The target is AlpA, a phage transcriptional regulator from Pseudomonadota.

Target sequence: MRRTIRRHQLREMVPLADTTIYDMEQRGEFPQRFYLTSRCVVWDLSEVEAWLEERRRASRAKAVKRAPIPDVQLRKTRPIKHPARA

Starting nanobody, numbered sequentially along the chain: AVQLQASGGGFVQPGGSLRLSCAASGFPISRSSLGWFRQAPGKEREFVSAISNNGGTTYYADSVKGRFTISRDNSKNTVYLQMNSLRAEDTATYYCARFAFAYEGSVYSVSIVGVWGQGTQVTVSS

Co-folded model of the target and the binder:
């Protein structure tokens, strides 16, 4: 089920400044907002949750670089070669 | 409305070639990361290729690298997948996808797809 969230809800999930979120959207690095009505801007909840999960994955990968054994098996994703590892 | 329409599938012999097209409507492809996934019967949908909105960088699954080429034509709002040296294991329904977000280091997986297109069947058989 796809659900939408408003700015207030987004800020509670993603505690970043409005300008930071806007800049990321402009670079394609954050899910795009869209109008539900002419006066109501929303984000897709599933997209924001996926973004948060990707950020968690990236953070653990960065931290694991200093550990003796990388723990890349924590994510249950399909075995898709990421371009950065080509 | 945002839509992706994949076409160009068909039947082809091993070693043959096909070009898939994905026509986008409702958004400019120049501002989106787009890609291709495929699903064989009884298997999970898997990543094939992507082209990023940042400079048009291209990405490929290891199983297709060197054989498939993704490209885009912004004036036609269309993404292409040129498939050469086709093999029986390439038989699948191919889906065009728009990613919800992407940047350097992103994992191009089903979990970050925001919009799916309709599938087009590719069948590679002797």
């Amino acid at each position: 089920m796809r659900r939408t969230i408003r700015r207030h809800q987004l800020r509670e999930m993603v505690p970043l400044a409005d300008t930071t979120i806007y800049d990321m959207e402009q670079r394609g690095e954050f899910p795009q907002r869209f109008y539900l009505t002419s006066r109501c801007v929303v984000w897709d909840l599933s997209e924001v949750e996926a973004w948060l999960e990707e950020r968690r994955r990236a953070s653990r990968a960065k931290a694991v670089k200093r550990a003796p054994i990388p723990d890349v098996q924590l994510r249950k994703t399909r075995p898709i070669k990421h371009p950065a590892r080509a | 409305a945002v839509q992706l329409q994949a076409s160009g599938g068909g039947f082809v012999q091993p070693g043959g070639s096909l070009r898939l097209s994905c026509a986008a409507s409702g958004f400019p492809i120049s501002r989106s990361s787009l890609g291709w996934f495929r699903q064989a019967p009884g298997k999970e949908r898997e990543f094939v290729s992507a082209i990023s909105n940042n400079g048009g960088t291209t990405y490929y699954a290891d199983s297709v690298k060197g054989r498939f080429t993704i490209s885009r034509d912004n004036s036609k709002n269309t993404v292409y997948l040129q498939m050469n040296s086709l093999r029986a294991e390439d038989t699948a329904t191919y889906y065009c996808a728009r990613f919800a977000f992407a940047y350097e280091g992103s994992v191009y997986s089903v979990s970050i797809v925001g919009v799916w297109g309709q599938g087009t069947q590719v069948t590679v058989s002797s």

Every structure and every change in binding here is computed, not measured.

We begin with S106G and G114I, in the binder's CDR3 loop. Ser106 only brushes the target's Glu54, and Gly114 grazes its Arg2 and Glu47. The candidate comes out far behind in the prediction, with no reliable placement on AlpA. Moving a flexible glycine may disturb the loop, but we cannot separate the two effects. The starting design remains our parent, the best so far.

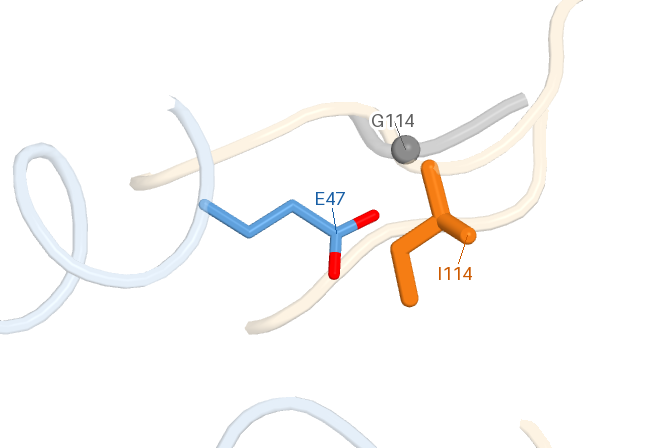
G114I on the parent's pose near target Glu47, with the old side chain gray, the new one orange and target residues blue. Each close-up shows one of several predicted models, with close polar atoms joined by dashes; some don't hold up in repeat predictions, and the text doesn't count them.

Next is S52K, in CDR2, where the serine has no lasting contact with the target. This one comes out ahead in the prediction and becomes the parent. Lys52 finds no steady partner either, although the binder's Tyr103 gains a hydrogen bond to the backbone of target Glu54. The benefit may be indirect.

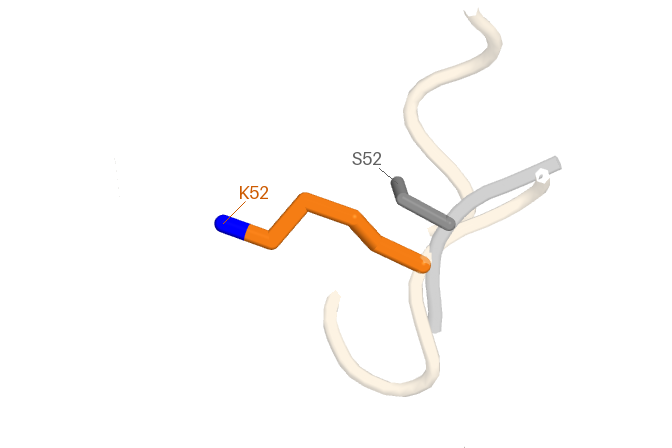
S52K, with no target residue close enough to draw.

Now take F101M. This CDR3 phenylalanine lies against the target's Glu29, Phe30, Pro31, Ala50, Trp51 and Glu54. In the prediction, methionine comes out far behind, and no dependable pose emerges. It is hydrophobic too, but a flexible chain probably cannot replace a broad, rigid ring.

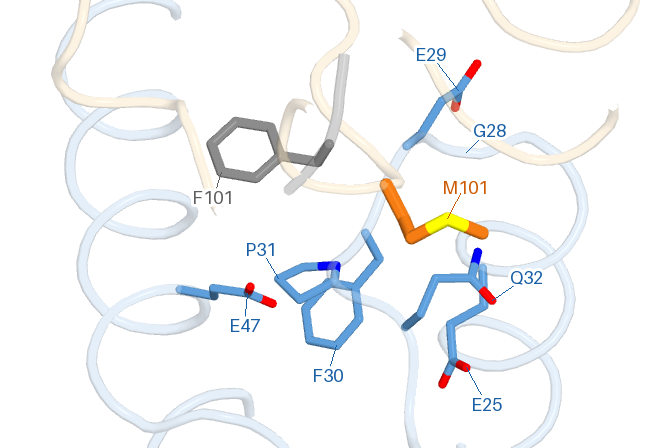
F101M on the parent's pose, among target Glu25, Gly28, Glu29, Phe30, Pro31, Gln32 and Glu47.

I29V trims a CDR1 isoleucine that has no regular partner on AlpA. The prediction puts it about level with the parent, which we keep. The pose shifts, but valine likewise makes no steady contact.

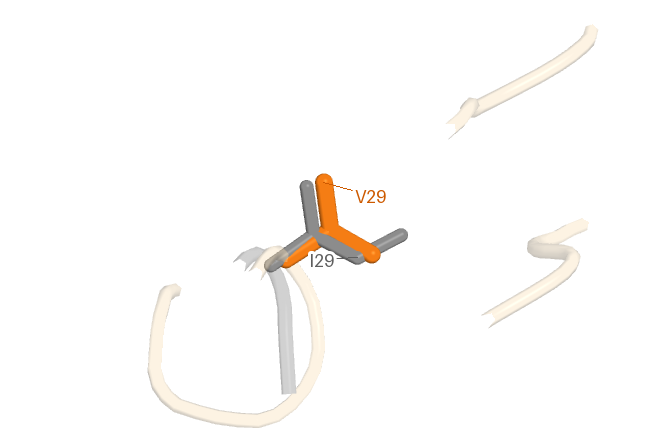
I29V, with the parent laid onto the new pose and no target residue within drawing range.

A100Y and I112K come together in CDR3, where Ala100 rests against target Glu47 and Ile112 against target Glu54. The pair comes out far behind in the prediction. Without a trustworthy pose, we can only suspect that tyrosine is too bulky or that lysine disrupts the packing.

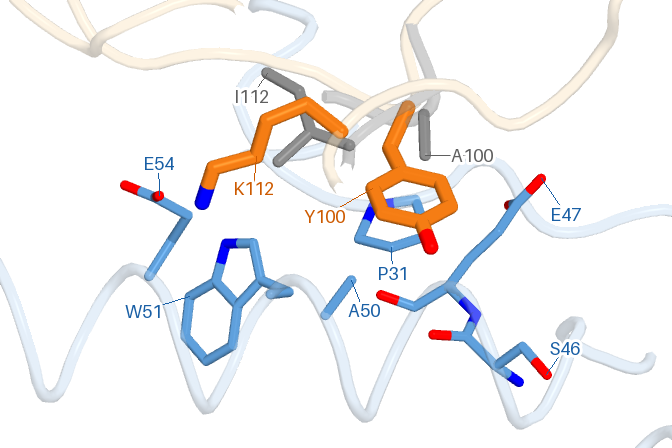
A100Y and I112K on the parent's pose, with target Pro31, Ser46, Glu47, Ala50, Trp51 and Glu54.

Consider R31K with S106F. The binder's Arg31 skims the target's Gln26 and Gln32, while Ser106 skims its Glu54. This candidate comes out behind in the prediction. Lys31 keeps the same light touch and Phe106 presses against Glu54, but the binder's Tyr103 loses its bond to that residue's backbone. The added packing may not repay that loss.

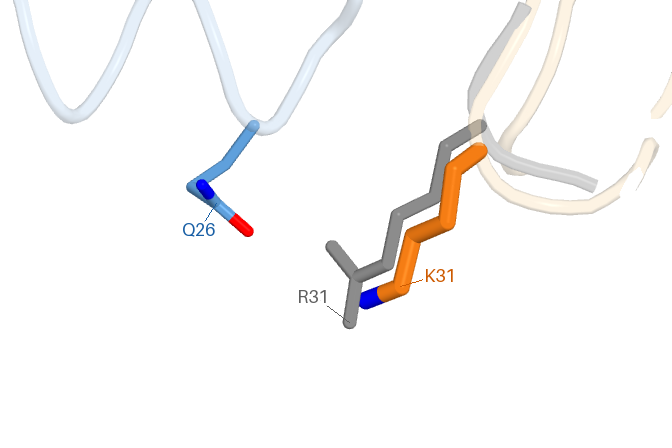
R31K beside target Gln26.

Then we have S33N and A100I. Ser33, in CDR1, has no stable target contact, and Ala100 sits against target Glu47. Together they come out ahead in the prediction, and both are carried forward. Asn33 lies against target Gly28 and hydrogen-bonds to its backbone, while Ile100 reaches Pro31 as well as Glu47.

Other binder residues respond. Lys52 now bonds to the backbone of target Arg27 and forms a salt bridge with Glu29. Asn53 switches its hydrogen bond from the Arg27 backbone to that of Gln26, and Tyr103 loses its bond to the Glu54 backbone. A fuller grip on the target from Gln26 to Pro31 probably explains the gain, though neither substitution can claim it alone.

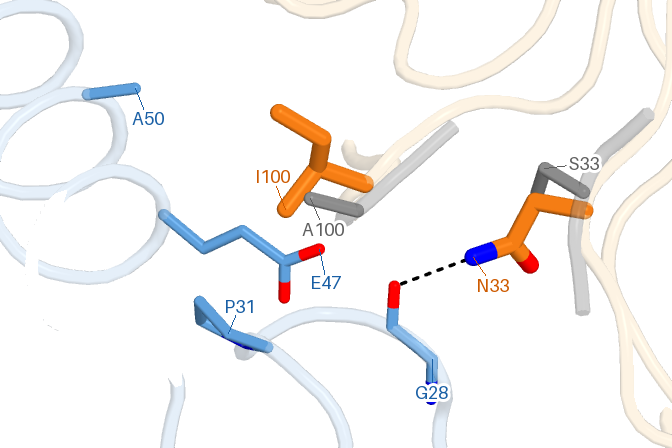
A100I and S33N with target Gly28, Pro31, Glu47 and Ala50.

G105E replaces a CDR3 glycine that just grazes target Glu54. The prediction has it behind the new parent. Yet Glu105 forms a salt bridge with target Arg55 and a backbone hydrogen bond with Arg57. Those contacts do not explain the result; perhaps the loop needs glycine's flexibility.

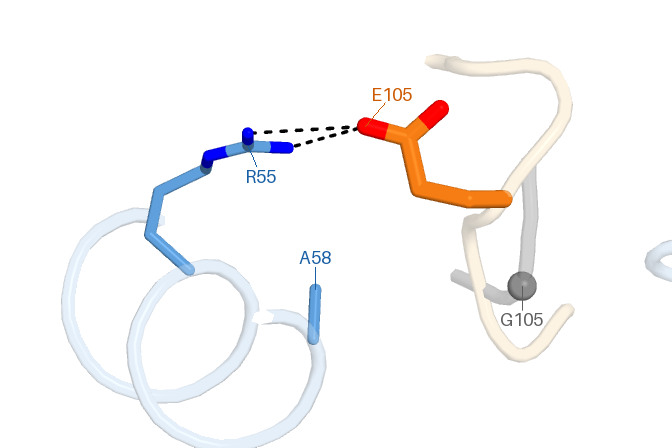
G105E near target Arg55 and Ala58, with the parent laid onto the new pose.

What about Y103T? The binder's tyrosine leans on the target's Glu29 and Arg55. Threonine comes out far behind in the prediction. It touches Glu54 instead, and is probably too short to span the surface that the ring covers.

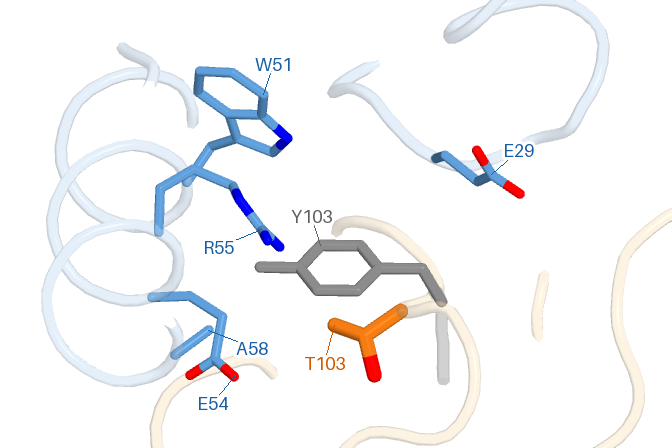
Y103T with target Glu29, Trp51, Glu54, Arg55 and Ala58.

In CDR2, N54G removes a side chain with no persistent target contact. The candidate lands behind in the prediction. Glycine has no steady partner either, and the binder's Tyr103 gains a hydrogen bond to target Glu54, so the contacts leave this loss unexplained.

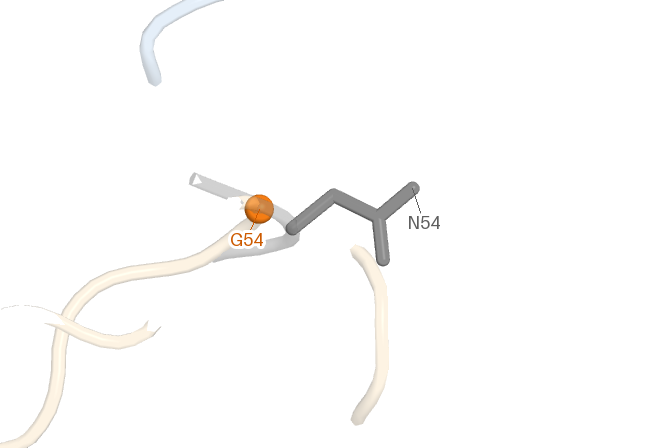
N54G, with no target residue near enough to show.

N33Y arrives with S109T. The binder's Asn33 hydrogen-bonds to the backbone of target Gly28, while Ser109 has no settled contact. These come out behind in the prediction. Tyr33 still lies against Gly28, but without the bond, and the binder's Lys52 lets go of Arg27 and Glu29. New contacts, from binder Asn53 to target Arg27 and binder Tyr103 to target Glu54, apparently do not compensate. Thr109 remains unengaged, though it could still share responsibility.

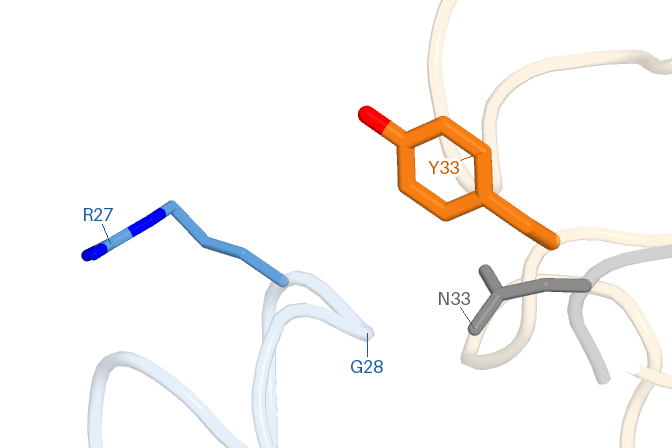
N33Y beside target Arg27 and Gly28.

I100L moves a branch in the binder side chain that meets target Pro31 and Glu47. In the prediction, it comes out far behind. Leucine keeps Glu47 but loses Pro31. Since these residues are isomers, shape seems to matter here beyond size or hydrophobicity.

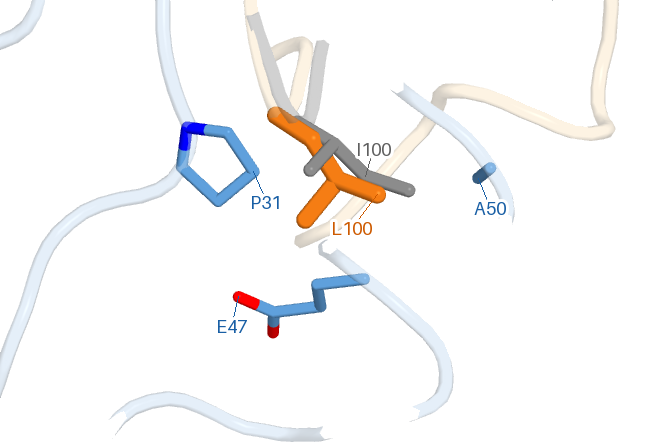
I100L with target Pro31, Glu47 and Ala50.

F101Y adds a hydroxyl to the binder ring lying between the target's Glu29 to Pro31 loop and its helical Ala50, Trp51 and Glu54. The candidate finishes far behind in the prediction. Tyrosine loses Pro31 and Ala50 while keeping the rest, suggesting that the ring must move to accommodate the polar group.

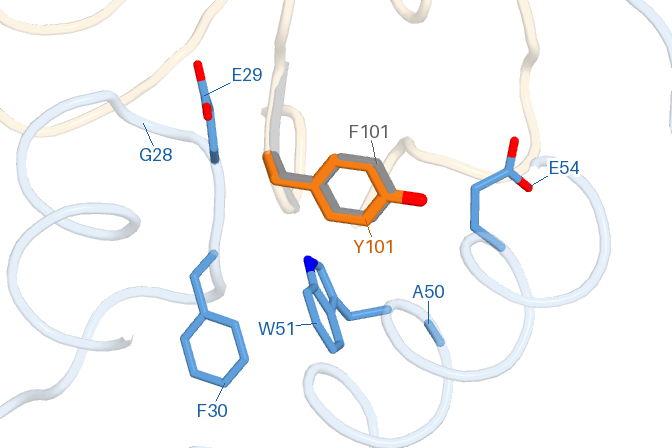
F101Y with target Gly28, Glu29, Phe30, Ala50, Trp51 and Glu54, the parent laid onto the new pose.

Now pair N53I with F101W. The binder's Asn53 bonds to the backbone of target Gln26, and Phe101 spans that same loop and helix. The prediction places this pair far behind. Ile53 rests on target Arg27 and Gly28 without the hydrogen bond, and Lys52 loses its bond to Arg27. Trp101 gives up target Phe30 and Pro31. The larger ring may fit poorly, but the lost polar contacts could matter too.

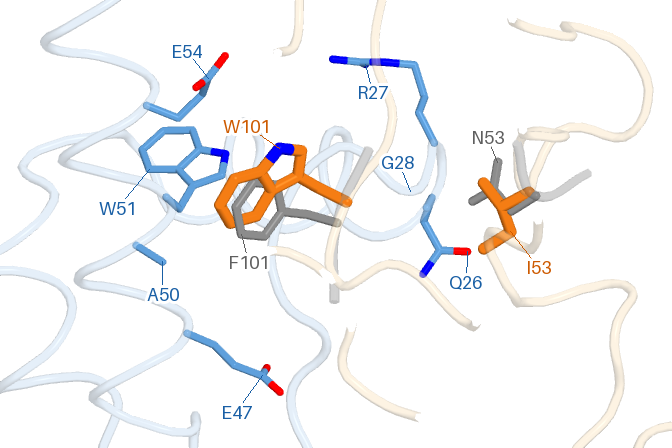
F101W and N53I with target Gln26, Arg27, Gly28, Glu47, Ala50, Trp51 and Glu54, the parent laid onto the new pose.

P28T comes with A102L. The binder's Pro28 has no consistent target contact, and Ala102 bonds to target Gly28, backbone to backbone. They come out roughly even with the parent in the prediction and are not kept. Thr28 stays unengaged and Leu102 preserves the bond, plausibly because it does not involve the side chain.

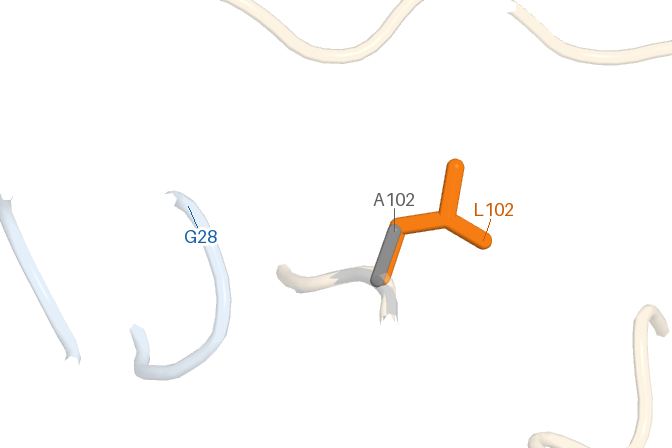
A102L beside target Gly28.

Take N53Q and Y103G, which alter the binder residues that bond to target Gln26 and cover Glu29 and Arg55, respectively. This candidate comes out behind in the prediction. Gln53 keeps the bond, but Gly103 merely brushes target Glu54, and the binder's Lys52 loses Arg27 and Glu29. The binder's Glu104 picks up a salt bridge with target Arg55 and touches Ala58, which may soften the loss of the ring.

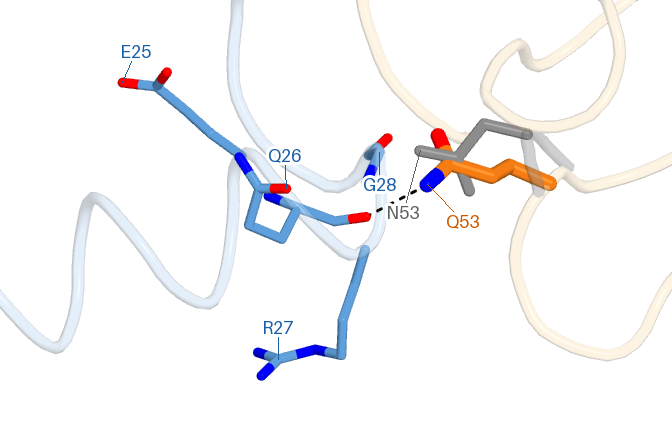
N53Q with target Glu25, Gln26, Arg27 and Gly28.

I100N and A102N put asparagines into CDR3, where Ile100 meets target Pro31 and Glu47, and Ala102 bonds to the backbone of target Gly28. The result falls far behind in the prediction, with no convincing pose. A polar amide probably suits Pro31 less well than isoleucine does, although either substitution could contribute.

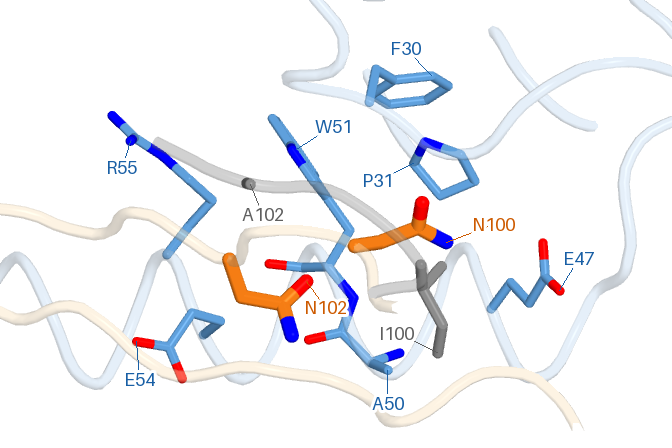
I100N and A102N on the parent's pose, with target Phe30, Pro31, Glu47, Ala50, Trp51, Glu54 and Arg55.

The best design overall therefore carries S33N, S52K and A100I. It comes out far ahead of the start in the prediction, with moderate confidence in its modelled interface.

Final sequence: AVQLQASGGGFVQPGGSLRLSCAASGFPISRSNLGWFRQAPGKEREFVSAIKNNGGTTYYADSVKGRFTISRDNSKNTVYLQMNSLRAEDTATYYCARFIFAYEGSVYSVSIVGVWGQGTQVTVSS

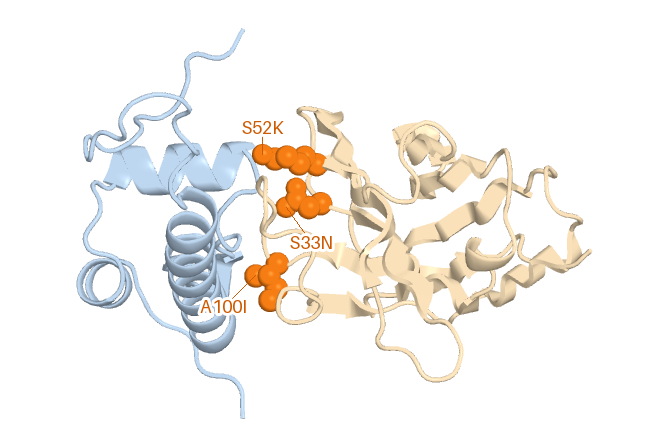
The final complex, with the target pale blue, the binder pale orange and the side chains changed from the start as orange spheres.

So what does AlpA want from a binder? The predictions favor a closely fitted CDR3: Ile100 against the target's Pro31 and Glu47, Phe101 between its loop and the helix bearing Trp51, and Tyr103 across its Glu29 and Arg55. Binder position 102 supplies a backbone bond to Gly28 and appears to tolerate leucine, while Ser106 rests on target Glu54. Alongside, they favor polar side chains at binder Asn33, Lys52 and Asn53, which hydrogen-bond to the target backbone from Gln26 to Gly28, with the lysine also pairing with Glu29.

The predictions argue against replacing Ile100 or Phe101 even with close relatives, shrinking Tyr103, or breaking that polar network. A new salt bridge or a larger side chain is not enough in itself, and the favored design keeps both its hold on the target's backbone and its fit around Pro31.